Designing a minibinder for a Hyphomicrobiales methyltransferase

The surface covered by the binder on this methyltransferase from Hyphomicrobiales consists of one helix, the loop that follows it and parts of the neighbouring strands. It mixes leucines and phenylalanines with polar and positively charged side chains. The binder is a helical protein of 90 residues. All structures and outcomes here are computational, so a prediction decides each verdict, not a laboratory measurement.

Target sequence: MLERIGKPEYASLSEHSAEMILLLEQILQNNGDPQIAEVGVGIGATSVKIAEKLANRGQLYLFDFNHNVAQLGDDLKALGFTNLRLHGSSKHTYDSYTWQLLKLAKFHQRLSPHGFFDLIYLDGAHTFIHDVGSTALCKKLVKPGGYLLMDDYNWTFNTSPTMNPEKMPQVATWYSQEQLETPHIKLVCEALLDGDPEFERDYLDGRVSPRRALYRKRARQQS

Starting binder: GKKLTFDDVALFRAFVKLMVQYIEDNKITDHDNKDNMNAAMEYALKELKKQGVSDDDLQKLTEFHQDMMYDLGGGQEVYEFMEDHVKANQ

Backbone model:
């Protein structure tokens, strides 16, 4: 899997999230054993950088299809990384990382009802169908003072080089014209995060990113 | 804000901690063996009963363990989930 990084046919998948790595460096300054989730791993371009930065500290939770996380897990283990938790989904229509997050949330509410993860990077399907539910679950799973990083903030079907209706005509039978022109993740963030008093929009180095939105879950006040 | 039942959280955390302690102290490495995971559960229930935990609460913990074994994919996944929680809540 990792041998694909930098090959021309994988160019759109080969760039890692620099914002994710910078945020992780900040977390590591104050936490030597962080709990990190990457939801959507692709060919592992960001995952391998996360694993390198962690250097077997904490845990890295990886969510994708079974085949993808199994191959990525094998490749990362071959590089000497053992701090991995693999959450694979089947290719059934309604099985996804959202199902795995839902099961985790069921058990976390008994042990860590305010959240468990120091950072969740949601880089999944970038559609409202998957990511309304996933965002709602990630809001519960991220700990007070932890971070939720939302990828594909301004992505739309119409602006996608690979999924626009000219290249993939079937999307126009699945989505309305309004849905094809709307950035789904931006709408999800506006509806579920921007108005939530438990979350605040944050900015890495004070900069607005066109691709990613960063949220911090507020620390709980002591009683 | 809604009041959380910290007694329930403390109880479930104590259960998970005792299970992990038993598994690690006895150097149990075959976590997919149901007898090994059941022995850890029975140890934890016994220790909590000594501390005055009610039979109703011991039954909740039994059901919690059974639910984890079913939903998380098996004993290895349950051990990893518990271990990660123990480390995170130190």
């Amino acid at each position: 899997m990792l041998e694909r990084i930098g090959k021309p046919e994988y160019a759109s998948l080969s760039e890692h999230s620099a914002e994710m790595i910078l945020l992780l460096e900040q977390i590591l300054q104050n936490n030597g054993d962080p709990q990190i989730a990457e939801v959507g791993v692709g060919i592992g371009a960001t995952s391998v950088k996360i694993a390198e930065k962690l250097a077997n500290r904490g845990q890295l939770y990886l969510f994708d299809f079974n085949h993808n996380v199994a191959q990525l897990g094998d490749d990362l283990k071959a590089l000497g990384f053992t701090n991995l938790r693999l959450h694979g989904s089947s290719k059934h229509t309604y099985d996804s990382y959202t199902w795995q997050l839902l099961k985790l949330a069921k058990f976390h509410q008994r042990l860590s009802p305010h959240g468990f993860f120091d950072l969740i990077y949601l880089d999944g399907a970038h559609t409202f169908i998957h990511d309304v539910g996933s965002t709602a679950l990630c809001k519960k799973l991220v700990k007070p003072g932890g971070y939720l990083l939302m990828d594909d903030y301004n992505w739309t079907f119409n602006t996608s080089p690979t999924m626009n209706p000219e290249k993939m005509p079937q999307v126009a039978t699945w989505y309305s014209q309004e849905q094809l022109e709307t950035p789904h993740i931006k709408l999800v963030c506006e509806a579920l995060l921007d108005g939530d008093p438990e979350f605040e929009r944050d900015y890495l180095d004070g900069r607005v990113s066109p691709r990613r939105a960063l949220y911090r879950k507020r620390a709980r006040q002591q009683s | 804000g809604k009041k959380l039942t910290f007694d329930d959280v403390a109880l479930f955390r104590a259960f998970v901690k005792l299970m992990v302690q038993y598994i690690e102290d006895n150097k149990i490495t075959d976590h997919d063996n149901k007898d090994n995971m059941n022995a850890a559960m029975e140890y934890a229930l016994k220790e909590l009963k000594k501390q005055g935990v009610s039979d109703d609460d011991l039954q909740k913990l039994t059901e919690f363990h059974q639910d984890m074994m079913y939903d998380l994919g098996g004993g290895q996944e349950v051990y990893e989930f518990m271990e990660d929680h123990v480390k995170a809540n130190q």

Each mutant is made from the running best, initially the starting binder, and is compared with it. Edited residues always belong to the binder, and the partners they touch belong to the target.

Mutant 1. Phe81, in the binder's fourth helix, rests against target Leu104, Phe107, His108 and Leu111. What does Phe81→Tyr do? Result: The mutant scores below the running best and is set aside. Tyrosine keeps Leu104 and Phe107 and forms a hydrogen bond to target His87, but loses His108 and Leu111. A hydroxyl probably suits this largely nonpolar site poorly, even when it finds a partner.

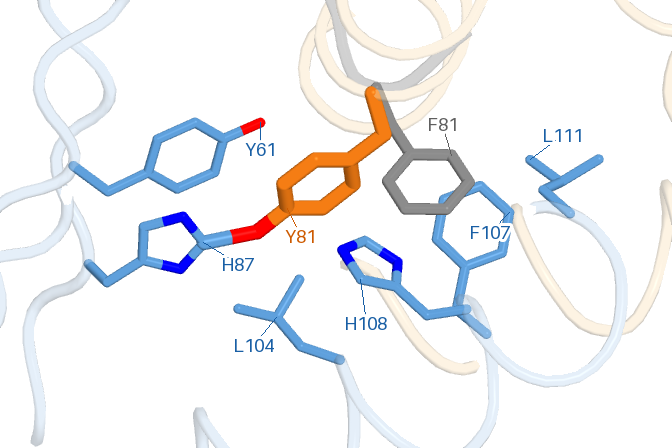
Phe81→Tyr among target Tyr61, His87, Leu104, Phe107, His108 and Leu111, with the old side chain gray, the new one orange and target residues blue. Each close-up shows one of several predicted models, with close polar atoms joined by dashes; only those that persist from model to model count as bonds in the text.

Mutant 2. Asp84, also in the fourth helix, touches the target's strands, with a contact to Gln59, a hydrogen bond to Tyr61 and a salt bridge to Arg85. How does Asp84→Glu fare? Result: It ranks far lower, and aspartate stays. Glutamate preserves the hydrogen bond and salt bridge but loses Gln59, while binder Asp8 pairs with target Arg110. Since the charge is unchanged, the extra length is the likely problem.

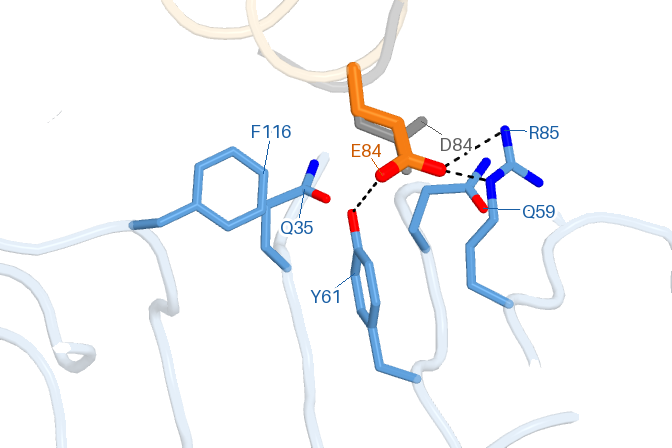
Asp84→Glu beside target Gln59, Tyr61 and Arg85.

Mutant 3. The neighbouring Glu83 also makes a salt bridge with target Arg85. What follows from Glu83→Asp? Result: The ranking is about the same, so the running best stands. The shorter acid has no lasting contact with the target, and binder Asp8 again pairs with target Arg110. The direct bridge from position 83 seems dispensable, at least while the negative charge remains.

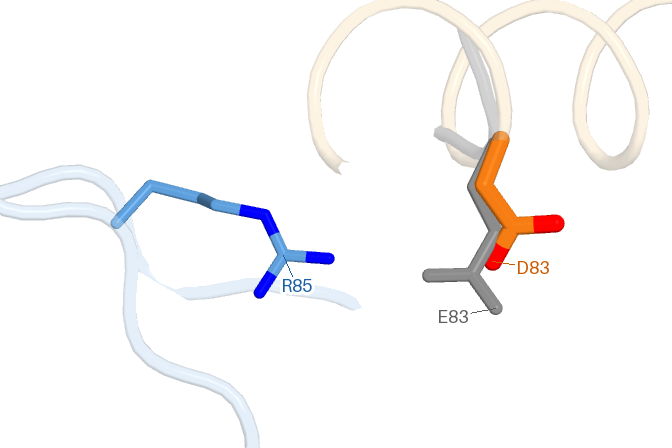
Glu83→Asp near target Arg85.

Mutant 4. Binder His85, in the fourth helix, forms hydrogen bonds to target His108 and Ser112 and lies against His108, Leu111 and Phe116. What is the effect of His85→Ile? Result: The predicted effect is positive, and this becomes the running best. Isoleucine touches only Leu111 and Phe116, and binder Arg13 stops leaning on Leu111. A nonpolar side chain between these greasy neighbours appears to be worth more than histidine's hydrogen bonds, which must compete with water.

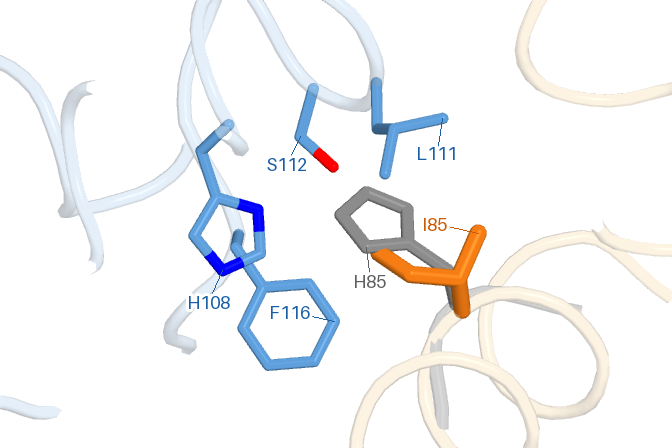
His85→Ile with target His108, Leu111, Ser112 and Phe116.

Mutant 5. Val9, in the binder's first helix, touches Pro113 in the target's loop. Where does Val9→Tyr rank? Result: Lower than the running best, so valine is retained. The ring keeps Pro113 and reaches Arg110, and binder Arg13 regains its side-on contact with Leu111. These added contacts do not explain the loss, though a bulky ring may simply be awkward here.

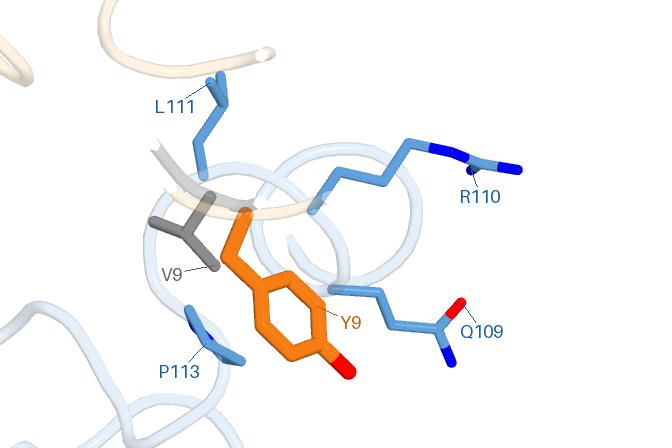
Val9→Tyr near target Gln109, Arg110, Leu111 and Pro113.

Mutant 6. Phe64, in the third helix, lies across target Phe107, Arg110 and Leu111. How does Phe64→Tyr compare? Result: It scores about level with the running best and is not adopted. Tyrosine holds the same partners and adds a hydrogen bond to the backbone of Phe107. The ring probably does the useful work, with the new bond roughly repaying the cost of taking a hydroxyl out of water.

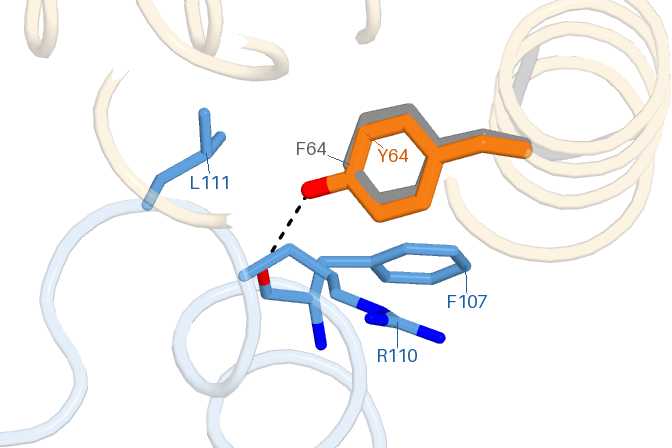
Phe64→Tyr against target Phe107, Arg110 and Leu111.

Mutant 7. In the fourth helix, Glu80 touches target Arg85, Phe81 meets Leu104, Phe107, His108 and Leu111, and Asp84 engages Gln59, Tyr61 and Arg85. What do Glu80→Gln, Phe81→Tyr and Asp84→Gln do together? Result: The predicted effect is strongly negative, and none is kept. Gln80 loses steady contact, while Tyr81 keeps its neighbours and adds a hydrogen bond to His108. Gln84 makes a backbone hydrogen bond to Gln59 and still touches Tyr61 and Arg85, but without the old hydrogen bond and salt bridge. Binder Lys87 also lets go of target Asp33. Removing negative charge near Arg85 plausibly hurts, but the blame cannot be assigned to one edit.

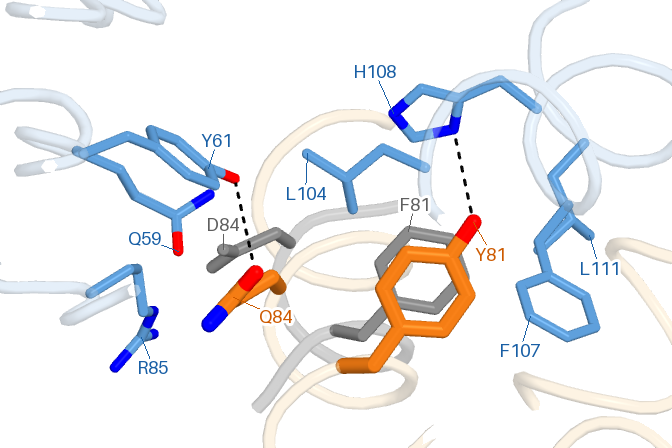
Phe81→Tyr and Asp84→Gln with target Gln59, Tyr61, Arg85, Leu104, Phe107, His108 and Leu111.

Mutant 8. Asp84 sits against target Gln59, bonded to Tyr61 and paired with Arg85. What happens with Asp84→Lys? Result: This mutant scores far below the running best and is discarded. The prediction finds no reliable placement for the binder, so new contacts cannot be read. Lysine is longer than aspartate and brings a positive charge toward Arg85, both likely drawbacks.

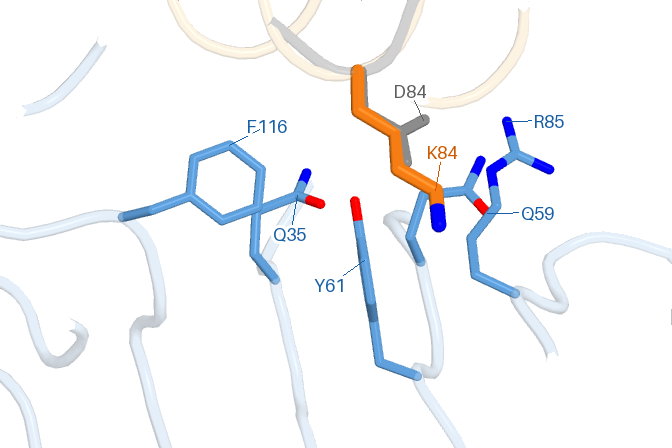
Asp84→Lys, overlaid on the earlier design's pose, near target Gln59, Tyr61 and Arg85.

Mutant 9. Asp71, in the third helix, has a salt bridge with target Lys106, a backbone hydrogen bond to Lys103 and a contact with Phe107. How does Asp71→Tyr turn out? Result: It ranks higher, and Tyr71 joins Ile85 in the running best. The salt bridge goes, the backbone bond stays, and the ring lies against Lys103, Lys106 and Phe107. Lysines have long hydrocarbon stems, and covering these along with Phe107 probably gains more than the charge pair did.

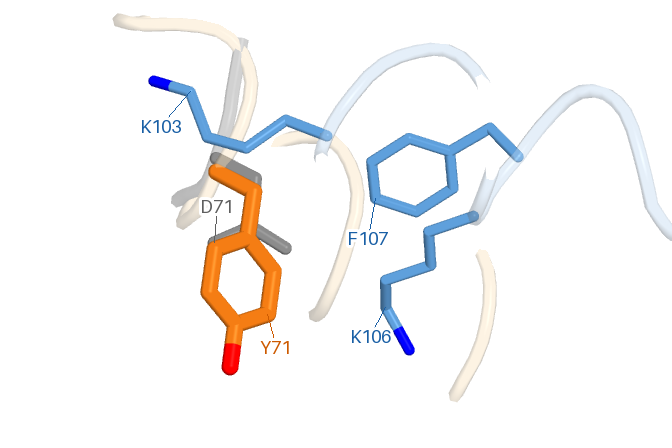
Asp71→Tyr beside target Lys103, Lys106 and Phe107.

Mutant 10. Glu83 forms its salt bridge with target Arg85. What does Glu83→Lys bring? Result: A large negative predicted effect, so glutamate remains. The binder's position on the target becomes uncertain. Aspartate loses the same bridge without apparent harm, which suggests that the trouble is the positive charge placed near Arg85.

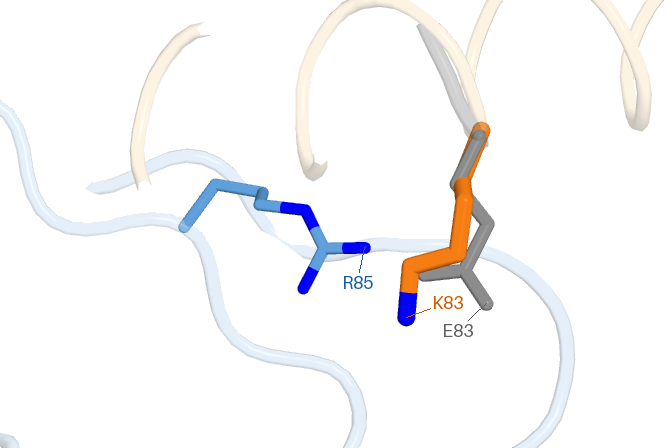
Glu83→Lys, superimposed on the earlier design's pose, with target Arg85.

Mutant 11. The ring of Phe64 spans target Phe107, Arg110 and Leu111. How does Phe64→Ile perform? Result: The mutant ranks much lower and is dropped, with no dependable model of the complex. Tyrosine is tolerated here and isoleucine is not, so being hydrophobic seems insufficient. The site probably needs the reach and flat face of an aromatic ring.

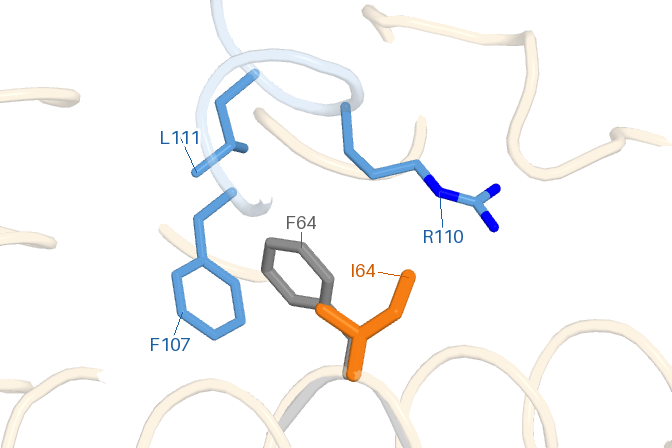
Phe64→Ile, placed on the earlier design's pose, by target Phe107, Arg110 and Leu111.

Mutant 12. Asp84 has target Gln59, Tyr61 and Arg85 as its partners. What comes of Asp84→Met? Result: It scores well below the running best, which is unchanged. No trustworthy binding arrangement emerges. Methionine is longer and uncharged, and presumably cannot replace aspartate's polar bonds to Tyr61 and Arg85.

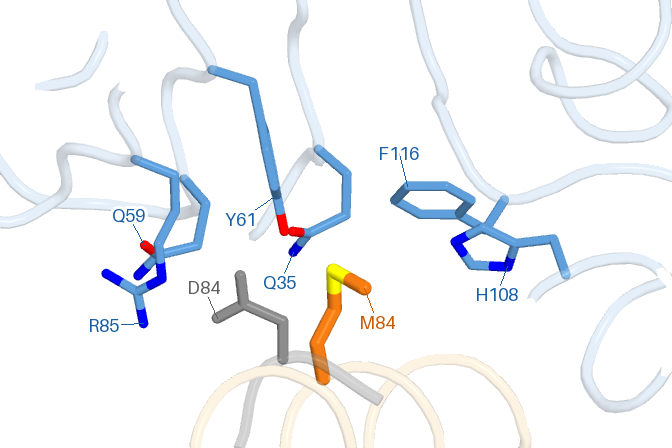
Asp84→Met among target Gln35, Gln59, Tyr61, Arg85, His108 and Phe116.

Mutant 13. With Asp84 still contacting target Gln59, Tyr61 and Arg85, what is the outcome of Asp84→Tyr? Result: The predicted effect is sharply negative, and the edit is not taken forward. Again the binder cannot be placed with confidence. Tyrosine can form hydrogen bonds, but it is bulky and neutral. Taken together, the substitutions suggest that this site wants a side chain both short and acidic.

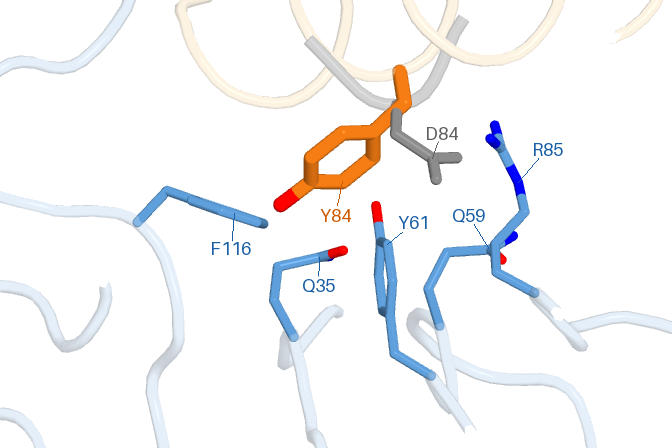
Asp84→Tyr near target Gln35, Gln59, Tyr61, Arg85 and Phe116.

Mutant 14. Phe81 nestles among target Leu104, Phe107, His108 and Leu111. Where does Phe81→His land? Result: Far below the running best, so phenylalanine stays. Histidine leaves that patch and forms a hydrogen bond to target Tyr61 instead. Elsewhere, binder Ile85 picks up His108 and binder Phe6 touches Arg110. As with tyrosine, added polarity seems costly, and the smaller ring probably leaves the patch poorly covered.

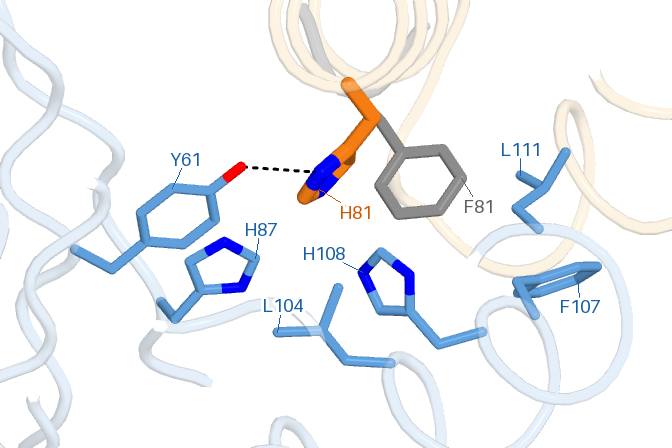
Phe81→His with target Tyr61, Leu104, Phe107, His108 and Leu111.

Mutant 15. Phe12, in the first helix, touches target Arg110. In the third helix, Asp67 bridges to Lys106 and lies against it and Phe107, while Leu72 meets Phe107. What is the joint effect of Phe12→His, Asp67→Glu and Leu72→Phe? Result: The mutant scores above the running best and replaces it, carrying all three edits. His12 touches Leu111 as well as Arg110, Glu67 keeps the salt bridge and the Phe107 contact, and Phe72 extends to Leu104. Binder Phe6 also settles against Arg110, with a backbone hydrogen bond. Fuller coverage of the target helix may explain the gain, but no edit can be credited individually.

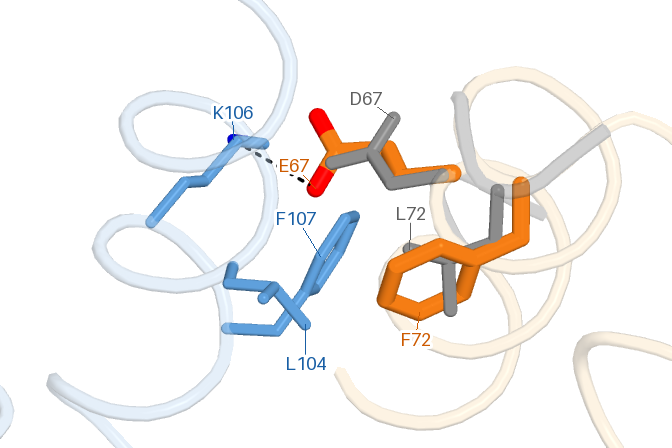
Asp67→Glu and Leu72→Phe beside target Leu104, Lys106 and Phe107.

Mutant 16. In the loop near the binder's start, Phe6 leans on target Arg110 and makes a backbone hydrogen bond to it, while Asp7 forms a salt bridge with it. Glu80 touches target Arg85. How do Phe6→Arg, Asp7→Arg and Glu80→Gln fare together? Result: The combination ranks lower and is left behind. Neither new arginine holds on to the target, though Gln80 still touches Arg85. Binder Val9 gains Arg110, and His12 loses Leu111. Repulsion from Arg110 is a plausible cause, although the edits are not tested separately.

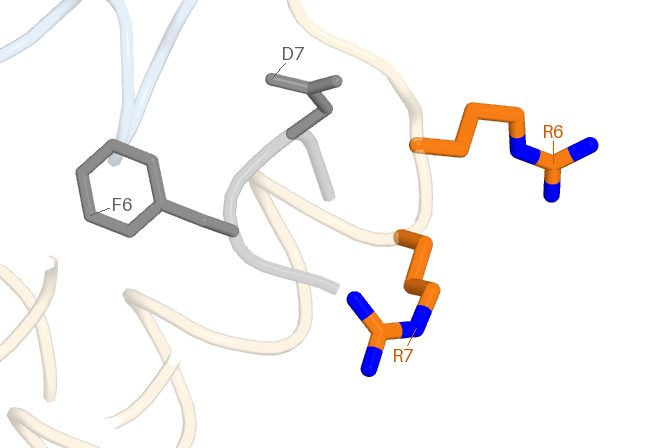
Phe6→Arg and Asp7→Arg, with the old binder overlaid on the new pose and no target residue near enough to draw.

Mutant 17. Phe81 still contacts target Leu104, Phe107, His108 and Leu111, but the binder now differs from the one used for mutant 1. What does Phe81→Tyr do in this setting? Result: The predicted effect is negative, and the running best stands. This time tyrosine keeps all of phenylalanine's partners and adds a hydrogen bond to His108. The contacts alone do not explain the drop, but it fits the inference that this site disfavours polar groups.

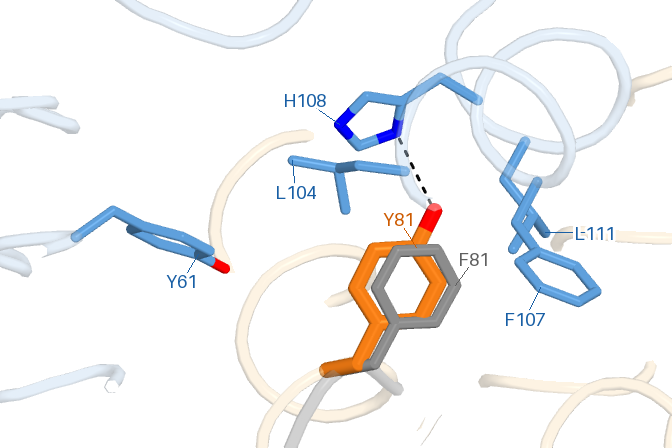
Phe81→Tyr with target Tyr61, Leu104, Phe107, His108 and Leu111.

The best design overall is mutant 15, which carries Phe12→His, Asp67→Glu, Asp71→Tyr, Leu72→Phe and His85→Ile. It ranks far higher than the starting binder, and its interface is predicted with confidence.

Final binder: GKKLTFDDVALHRAFVKLMVQYIEDNKITDHDNKDNMNAAMEYALKELKKQGVSDDDLQKLTEFHQEMMYYFGGGQEVYEFMEDIVKANQ

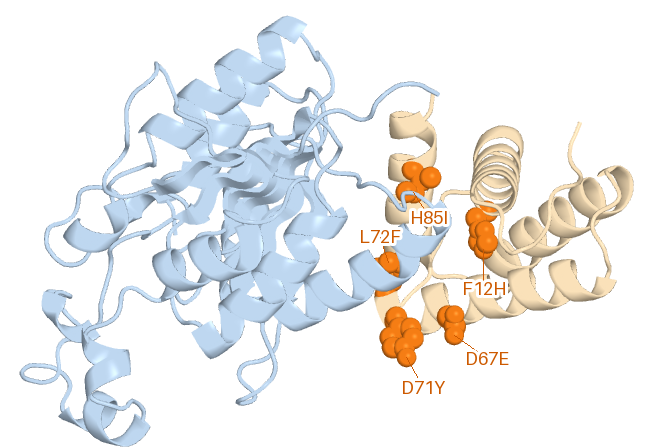
The whole final complex, with the target pale blue, the binder pale orange and the side chains that differ from the start as orange spheres.

On the target helix, the predictions favor broad nonpolar coverage of Leu104, Phe107 and Leu111. That means phenylalanine at binder position 81, an aromatic ring at 64, tyrosine at 71 across the lysine stems, and isoleucine at 85 against Leu111 and Phe116. His12, Glu67 and Phe72 are supported only as a set.

On the strands, the predictions favor negative charge facing target Arg85. Binder position 84 is the strictest, with aspartate ahead of every replacement tried, while 83 accepts either acid.

They disfavor polar rings at binder position 81, isoleucine at 64, tyrosine at 9, longer side chains at 84, and positive charge near target Arg85 and probably Arg110. For this target, an extra hydrogen bond or contact is no guarantee of better predicted binding unless the side chain's size, charge and polarity also suit the site.